Single substitutions in a minibinder against a Bacteroidales DUF3575 protein

The starting design was a 94-residue helical minibinder, and the modelling could not settle on where it sat against its target, a DUF3575 domain-containing protein from a Bacteroidales bacterium. All structures and outcomes here were computed, with effects on binding inferred from how well the modelled complexes scored, and nothing was measured.

Target sequence (possibly one domain of the protein): MKKYIKRLFVGITLCSLMAMGAEGSLKAQDLALSTNMLSYLNLGTMSGNVSWGFSRHLSAEAAFRYNPFVFKGREGVADQMQSKQRTASLGMRFWPWHIHSGWWLHGKAQYQEFNIGGLTEAMTREGDRVGVGLTAGYTYMLSPHFNIEAGLGMWAGREWFTIYECPVCGKITDNGKKTFFLPDDILLGLVYVF

Starting binder: SKALLIILFLEEYEAMMRTLMPLDRELDRRDRAFERRERERERERRRRGEDTEEARERARERRREFGFEMFKMAHEVMQPHERKLIILLILILN

Each mutant carried a single substitution in the binder and was compared with the parent sequence, meaning the best design up to that point.

F71→Y, in the binder's second helix, came out behind in the prediction. The substitution added a hydroxyl to an aromatic ring, but neither version of the binder was placed reliably, so there were no trustworthy contacts to explain the difference.

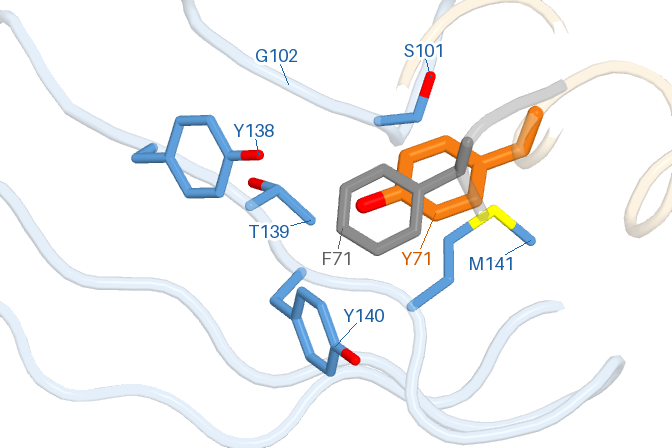
F71→Y near target S101, G102 and Y138 to M141, with the old side chain in gray, the new one in orange and target residues in blue. Each close-up shows one of several predicted models, with close polar atoms joined by dashes; a bond that most other predictions lack is treated as absent in the text.

R56→H, also in the binder's second helix, outperformed the starting design in silico. The model now had a pose from which contacts could be read, yet the histidine itself made no consistent contact with the target. Replacing a long, positive side chain with a shorter, mostly neutral one may have helped indirectly, though the contacts did not show how. This mutant became the parent sequence.

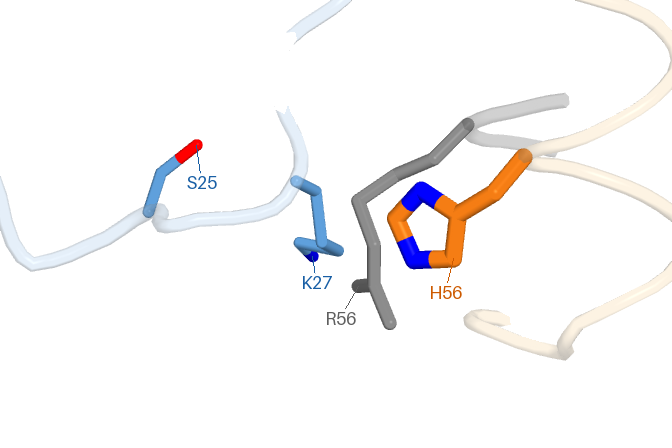
Binder R56→H, shown with target S25 and K27.

With E61→D, predicted affinity was lower. Binder E61, in the second helix, had lain against target H145 and hydrogen-bonded to it, whereas the mutant could no longer be placed with confidence. Aspartate keeps the charge but is one methylene shorter, so it may have lacked the reach for that loop histidine.

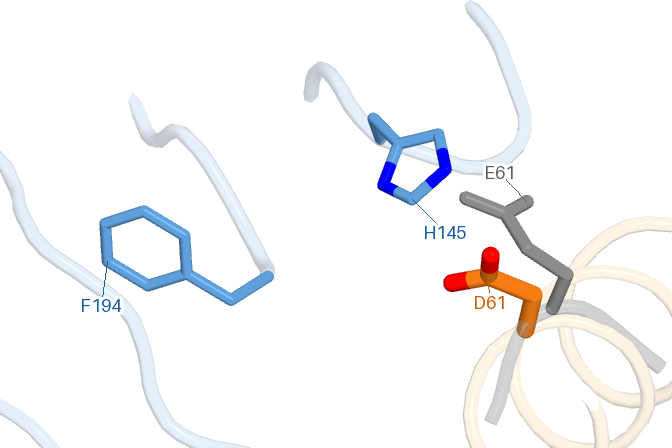
E61→D beside target H145 and F194, with the mutant laid onto the earlier design's pose.

H75→W was predicted to be harmful. Further along the second helix, the binder's histidine had rested against Y140 on a target strand, and with tryptophan the binding position became uncertain. The larger double ring was probably hard to accommodate there, although without a dependable pose that remained a guess.

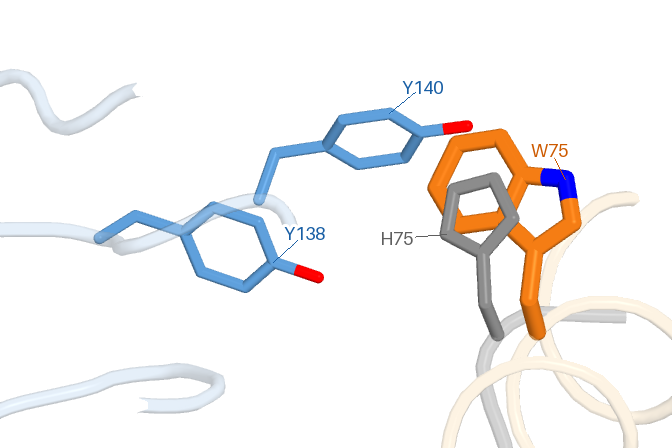
H75→W with target Y138 and Y140, the mutant overlaid on the earlier design's pose.

L20→F, in the first helix, came out far ahead in the prediction. The leucine had only grazed target W97, while phenylalanine packed against both P96 and W97. A flat aromatic ring is a good partner for proline and tryptophan rings, and it plausibly filled space that leucine had left open.

The rest of the interface adjusted too. Binder D31 gained a hydrogen bond to target H98, binder M70 settled against the same histidine, and binder R64 moved its hydrogen bond from the backbone of target P144 to that of F194. F20 was carried forward alongside H56.

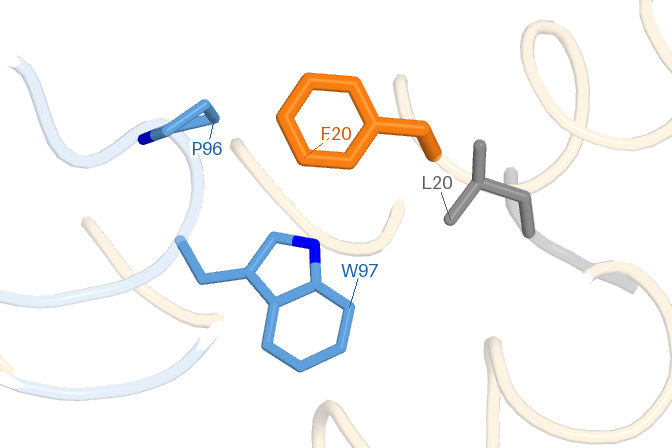
L20→F next to target P96 and W97.

H75→V underperformed by a wide margin in silico. In the new parent sequence, binder H75 hydrogen-bonded to target Y138 as well as lying against Y140, but valine managed only a faint touch on Y138. Binder F20 also lost target P96, binder M70 lost target H98, and the R64 hydrogen bond returned to target P144. Valine is short, cannot hydrogen-bond through its side chain and is a mediocre helix former. Together with the tryptophan result, this suggested that the site suited a modestly sized polar ring.

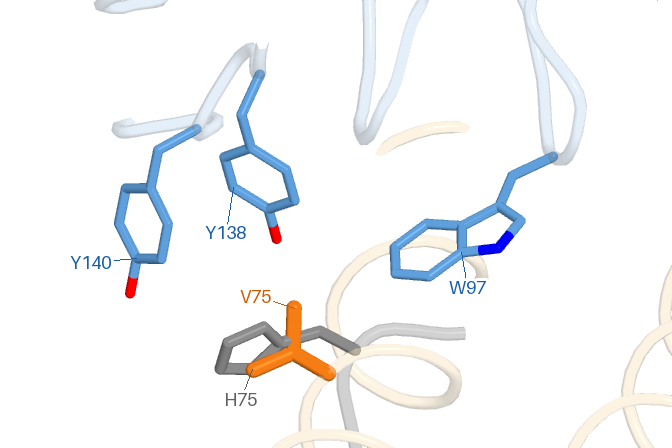
H75→V with target W97, Y138 and Y140.

Predicted affinity was much lower for Q79→L. The glutamine, in the binder's second helix, had no persistent contact with the target, and yet the leucine mutant had no reliable placement at all. The contacts did not account for this, but it showed that a residue without a partner was not necessarily free to change.

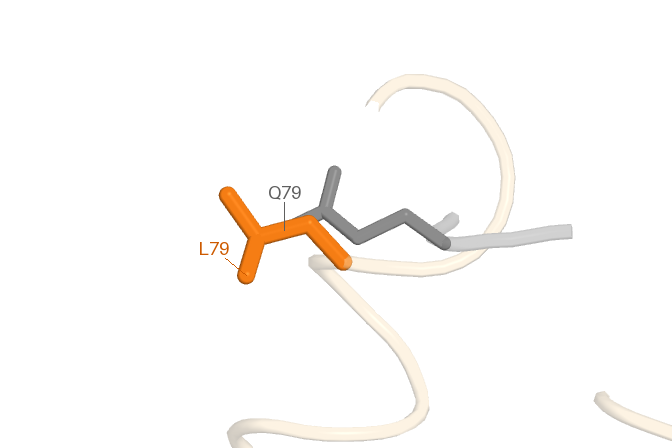
Binder Q79→L, with no target residue near enough to be drawn.

D28→E, in the first helix, fell far behind in the prediction. Locally it looked attractive, since the aspartate had only brushed target R56 and the longer glutamate formed a salt bridge with it. However, binder M70 came away from target H98, and binder R64 again traded the target's F194 backbone for that of P144. The new ion pair may have come at the price of a poorer fit overall.

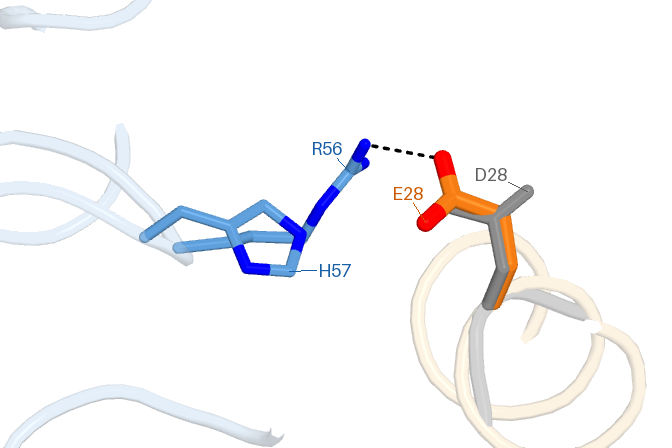
D28→E near target R56 and H57, with the old binder laid onto the new pose.

D31→Y was predicted to be helpful. This first-helix aspartate had lain against target R56 and hydrogen-bonded to target H98. Tyrosine gave up the hydrogen bond and packed against both residues. Arginine and histidine each have a flat face that can sit against an aromatic ring, so the broader surface probably outweighed the lost polar contact. Y31 joined F20 and H56 in the parent sequence.

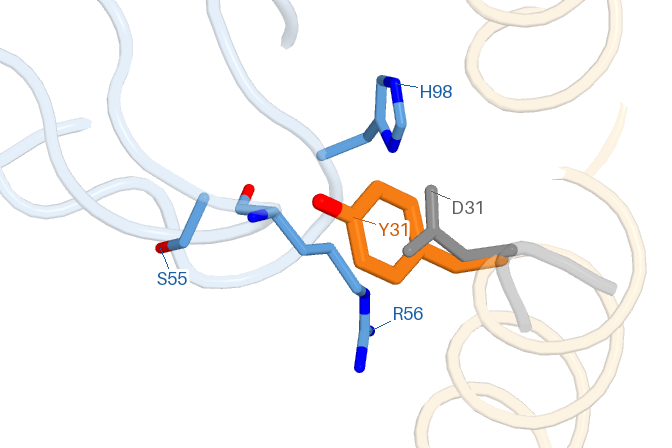
D31→Y with target S55, R56 and H98.

M78→I underperformed badly in silico. From the second helix, the methionine had reached target W97, whereas isoleucine held no steady contact. Binder F66 and M70 both lost target H98, and binder R64 lost its bond to the target's F194 backbone. Both side chains are hydrophobic, so shape was the likelier issue: methionine is long and can bend around a tryptophan ring, while isoleucine is shorter and branches close to the backbone.

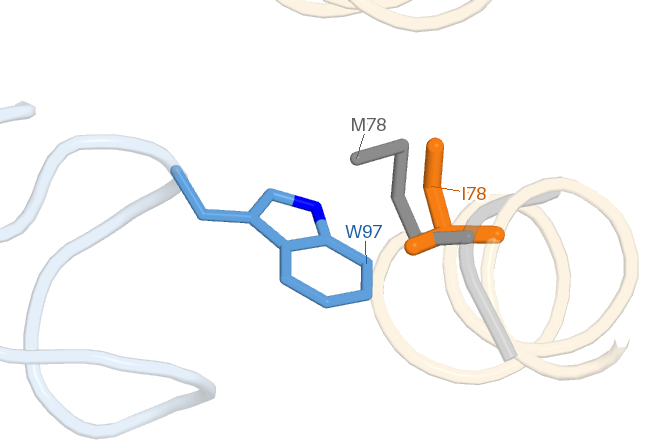
M78→I beside target W97.

For L27→E, the prediction was of a strongly harmful change. The leucine had packed against target W97 from the first helix, and glutamate made only glancing contact with W97 and target R56. Binder F66 left target H98, and the bond from binder R64 to target F194 disappeared. The nearby arginine offered no salt bridge in return, so the likely cost was exchanging a nonpolar contact for a poorly compensated charge.

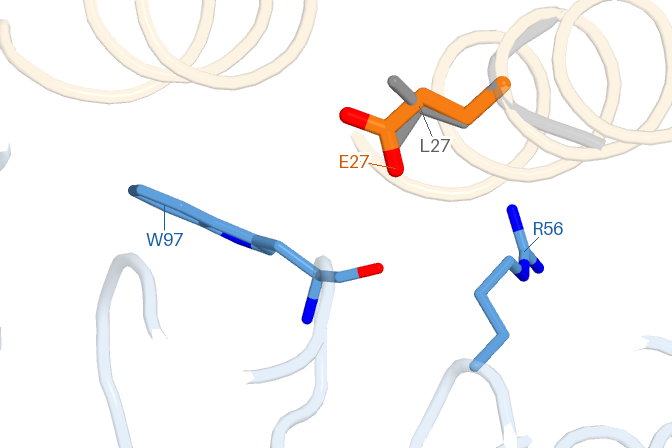
L27→E with target R56 and W97, the old binder superposed on the new pose.

D24→N came out behind the parent sequence in the prediction. Binder D24, in the first helix, had formed a salt bridge with target R56. Asparagine, similar in size but neutral, lost it and just skimmed target P96 and W97. Binder L23 picked up target W97 and binder F71 picked up target Y138, but binder F66 lost target H98, and binder R64 let go of target F194 altogether, bonding to the P144 backbone. With the shape so little altered, the missing charge was the simplest explanation.

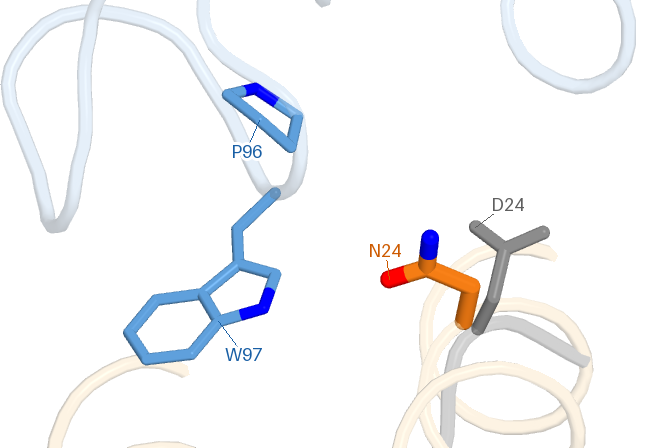
D24→N near target P96 and W97, with the old binder placed on the new pose.

F71→Y, this time made in the parent sequence carrying F20, Y31 and H56, had much lower predicted affinity. The phenylalanine had been nestled among target W97, S101, G102, Y140 and M141. Tyrosine kept most of that and added a hydrogen bond to target Y138, but it lost G102. Binder F66 and M70 also left target H98, and binder R64 switched from the target's F194 backbone to P144. Making room for the hydroxyl may have nudged the second helix out of place, and the direction of the result matched the earlier mutant at this position.

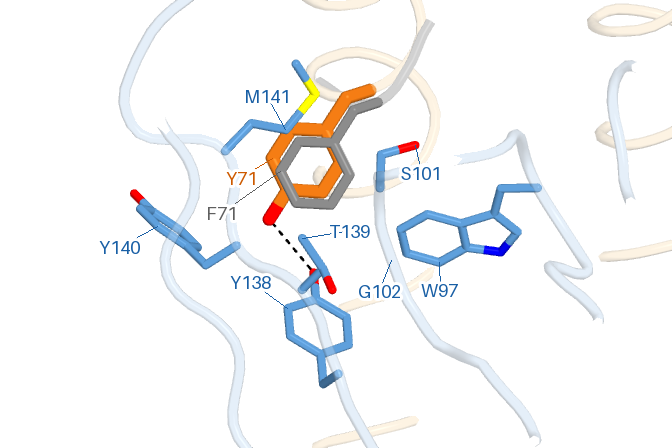
F71→Y among target W97, S101, G102 and Y138 to M141, with the old binder laid onto the new pose.

M70→H underperformed in silico. The methionine, in the second helix, had leaned on target H98, and histidine contacted both H98 and W97. Meanwhile binder F20 lost target P96, binder L27 lost target W97, and binder F66 lost target H98. The stiffer, more polar ring seemed to gain its contact at the expense of other residues gripping the same loop.

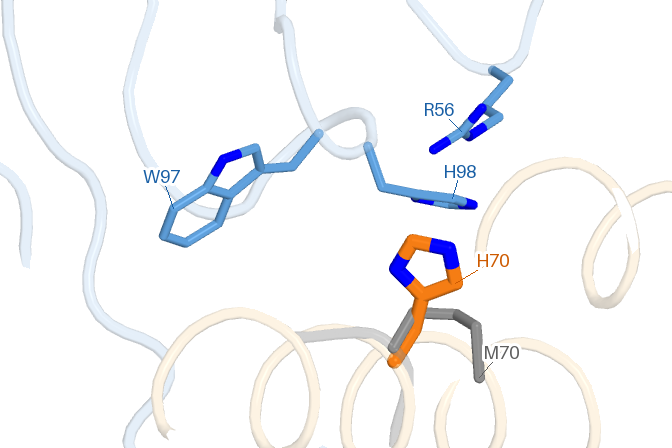
M70→H with target R56, W97 and H98.

F68→M was predicted to be very harmful. From the second helix, the phenylalanine had covered target M141, L142, S143 and P144, while methionine retained only M141 and S143. A slim, flexible chain apparently could not replace a broad ring across this stretch, even though it was also hydrophobic.

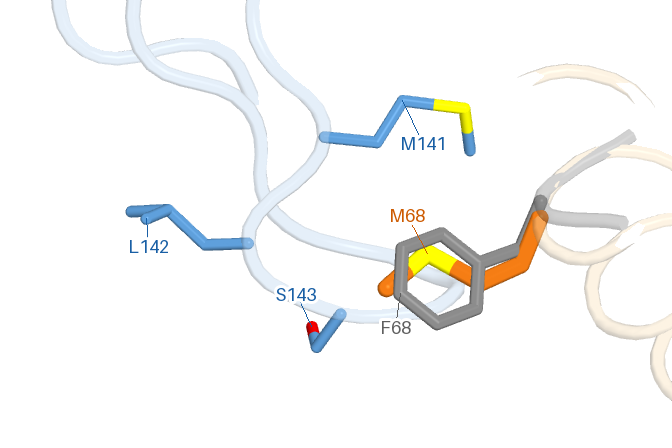
F68→M against target M141, L142 and S143, with the old binder overlaid on the new pose.

The best design overall was therefore L20→F + D31→Y + R56→H. It came out far ahead of the start in the prediction, and its interface was modelled with confidence.

Final binder: SKALLIILFLEEYEAMMRTFMPLDRELDRRYRAFERRERERERERRRRGEDTEEAHERARERRREFGFEMFKMAHEVMQPHERKLIILLILILN

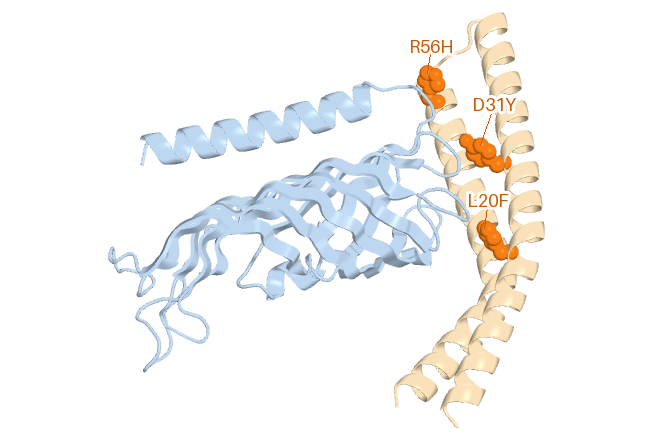
The whole final complex, with the target in pale blue, the binder in pale orange and the side chains that differ from the start as orange spheres.

Overall, the predictions favored a binder that enclosed the target's P96–H98 loop with both helices. Around target W97, that meant an aromatic ring at binder position 20, leucine at 27, flexible methionine at 78 and an unadorned phenylalanine at 71, with A74 and E82 also in contact and E82 hydrogen-bonding to target W103. Target H98 was covered by binder Y31, F66 and M70. Target R56 was best met by tyrosine at 31 and short acids at 24 and 28, both of which formed salt bridges in the final model.

Along the second helix, the predictions favored histidine at 75 for target Y138 and Y140, a broad ring at 68 for target M141 to P144, and the reach of glutamate at 61 for target H145. Binder R64 was never substituted, but it formed a salt bridge with target D30 and a hydrogen bond to the target's F194 backbone, and losing that bond accompanied many of the poorer mutants. Histidine at binder position 56 and glutamine at 79 were preferred for reasons the contacts did not reveal.

The predictions argued against putting a charge at 27, removing the one at 24, shortening the side chains at 61 or 78, and trading the rings at 68 and 75 for slimmer or smaller groups, or the one at 75 for a bulkier ring. They also disfavored gaining a local contact, as E28, H70 and Y71 did, while the binder's hold on the target's P96–H98 loop loosened elsewhere.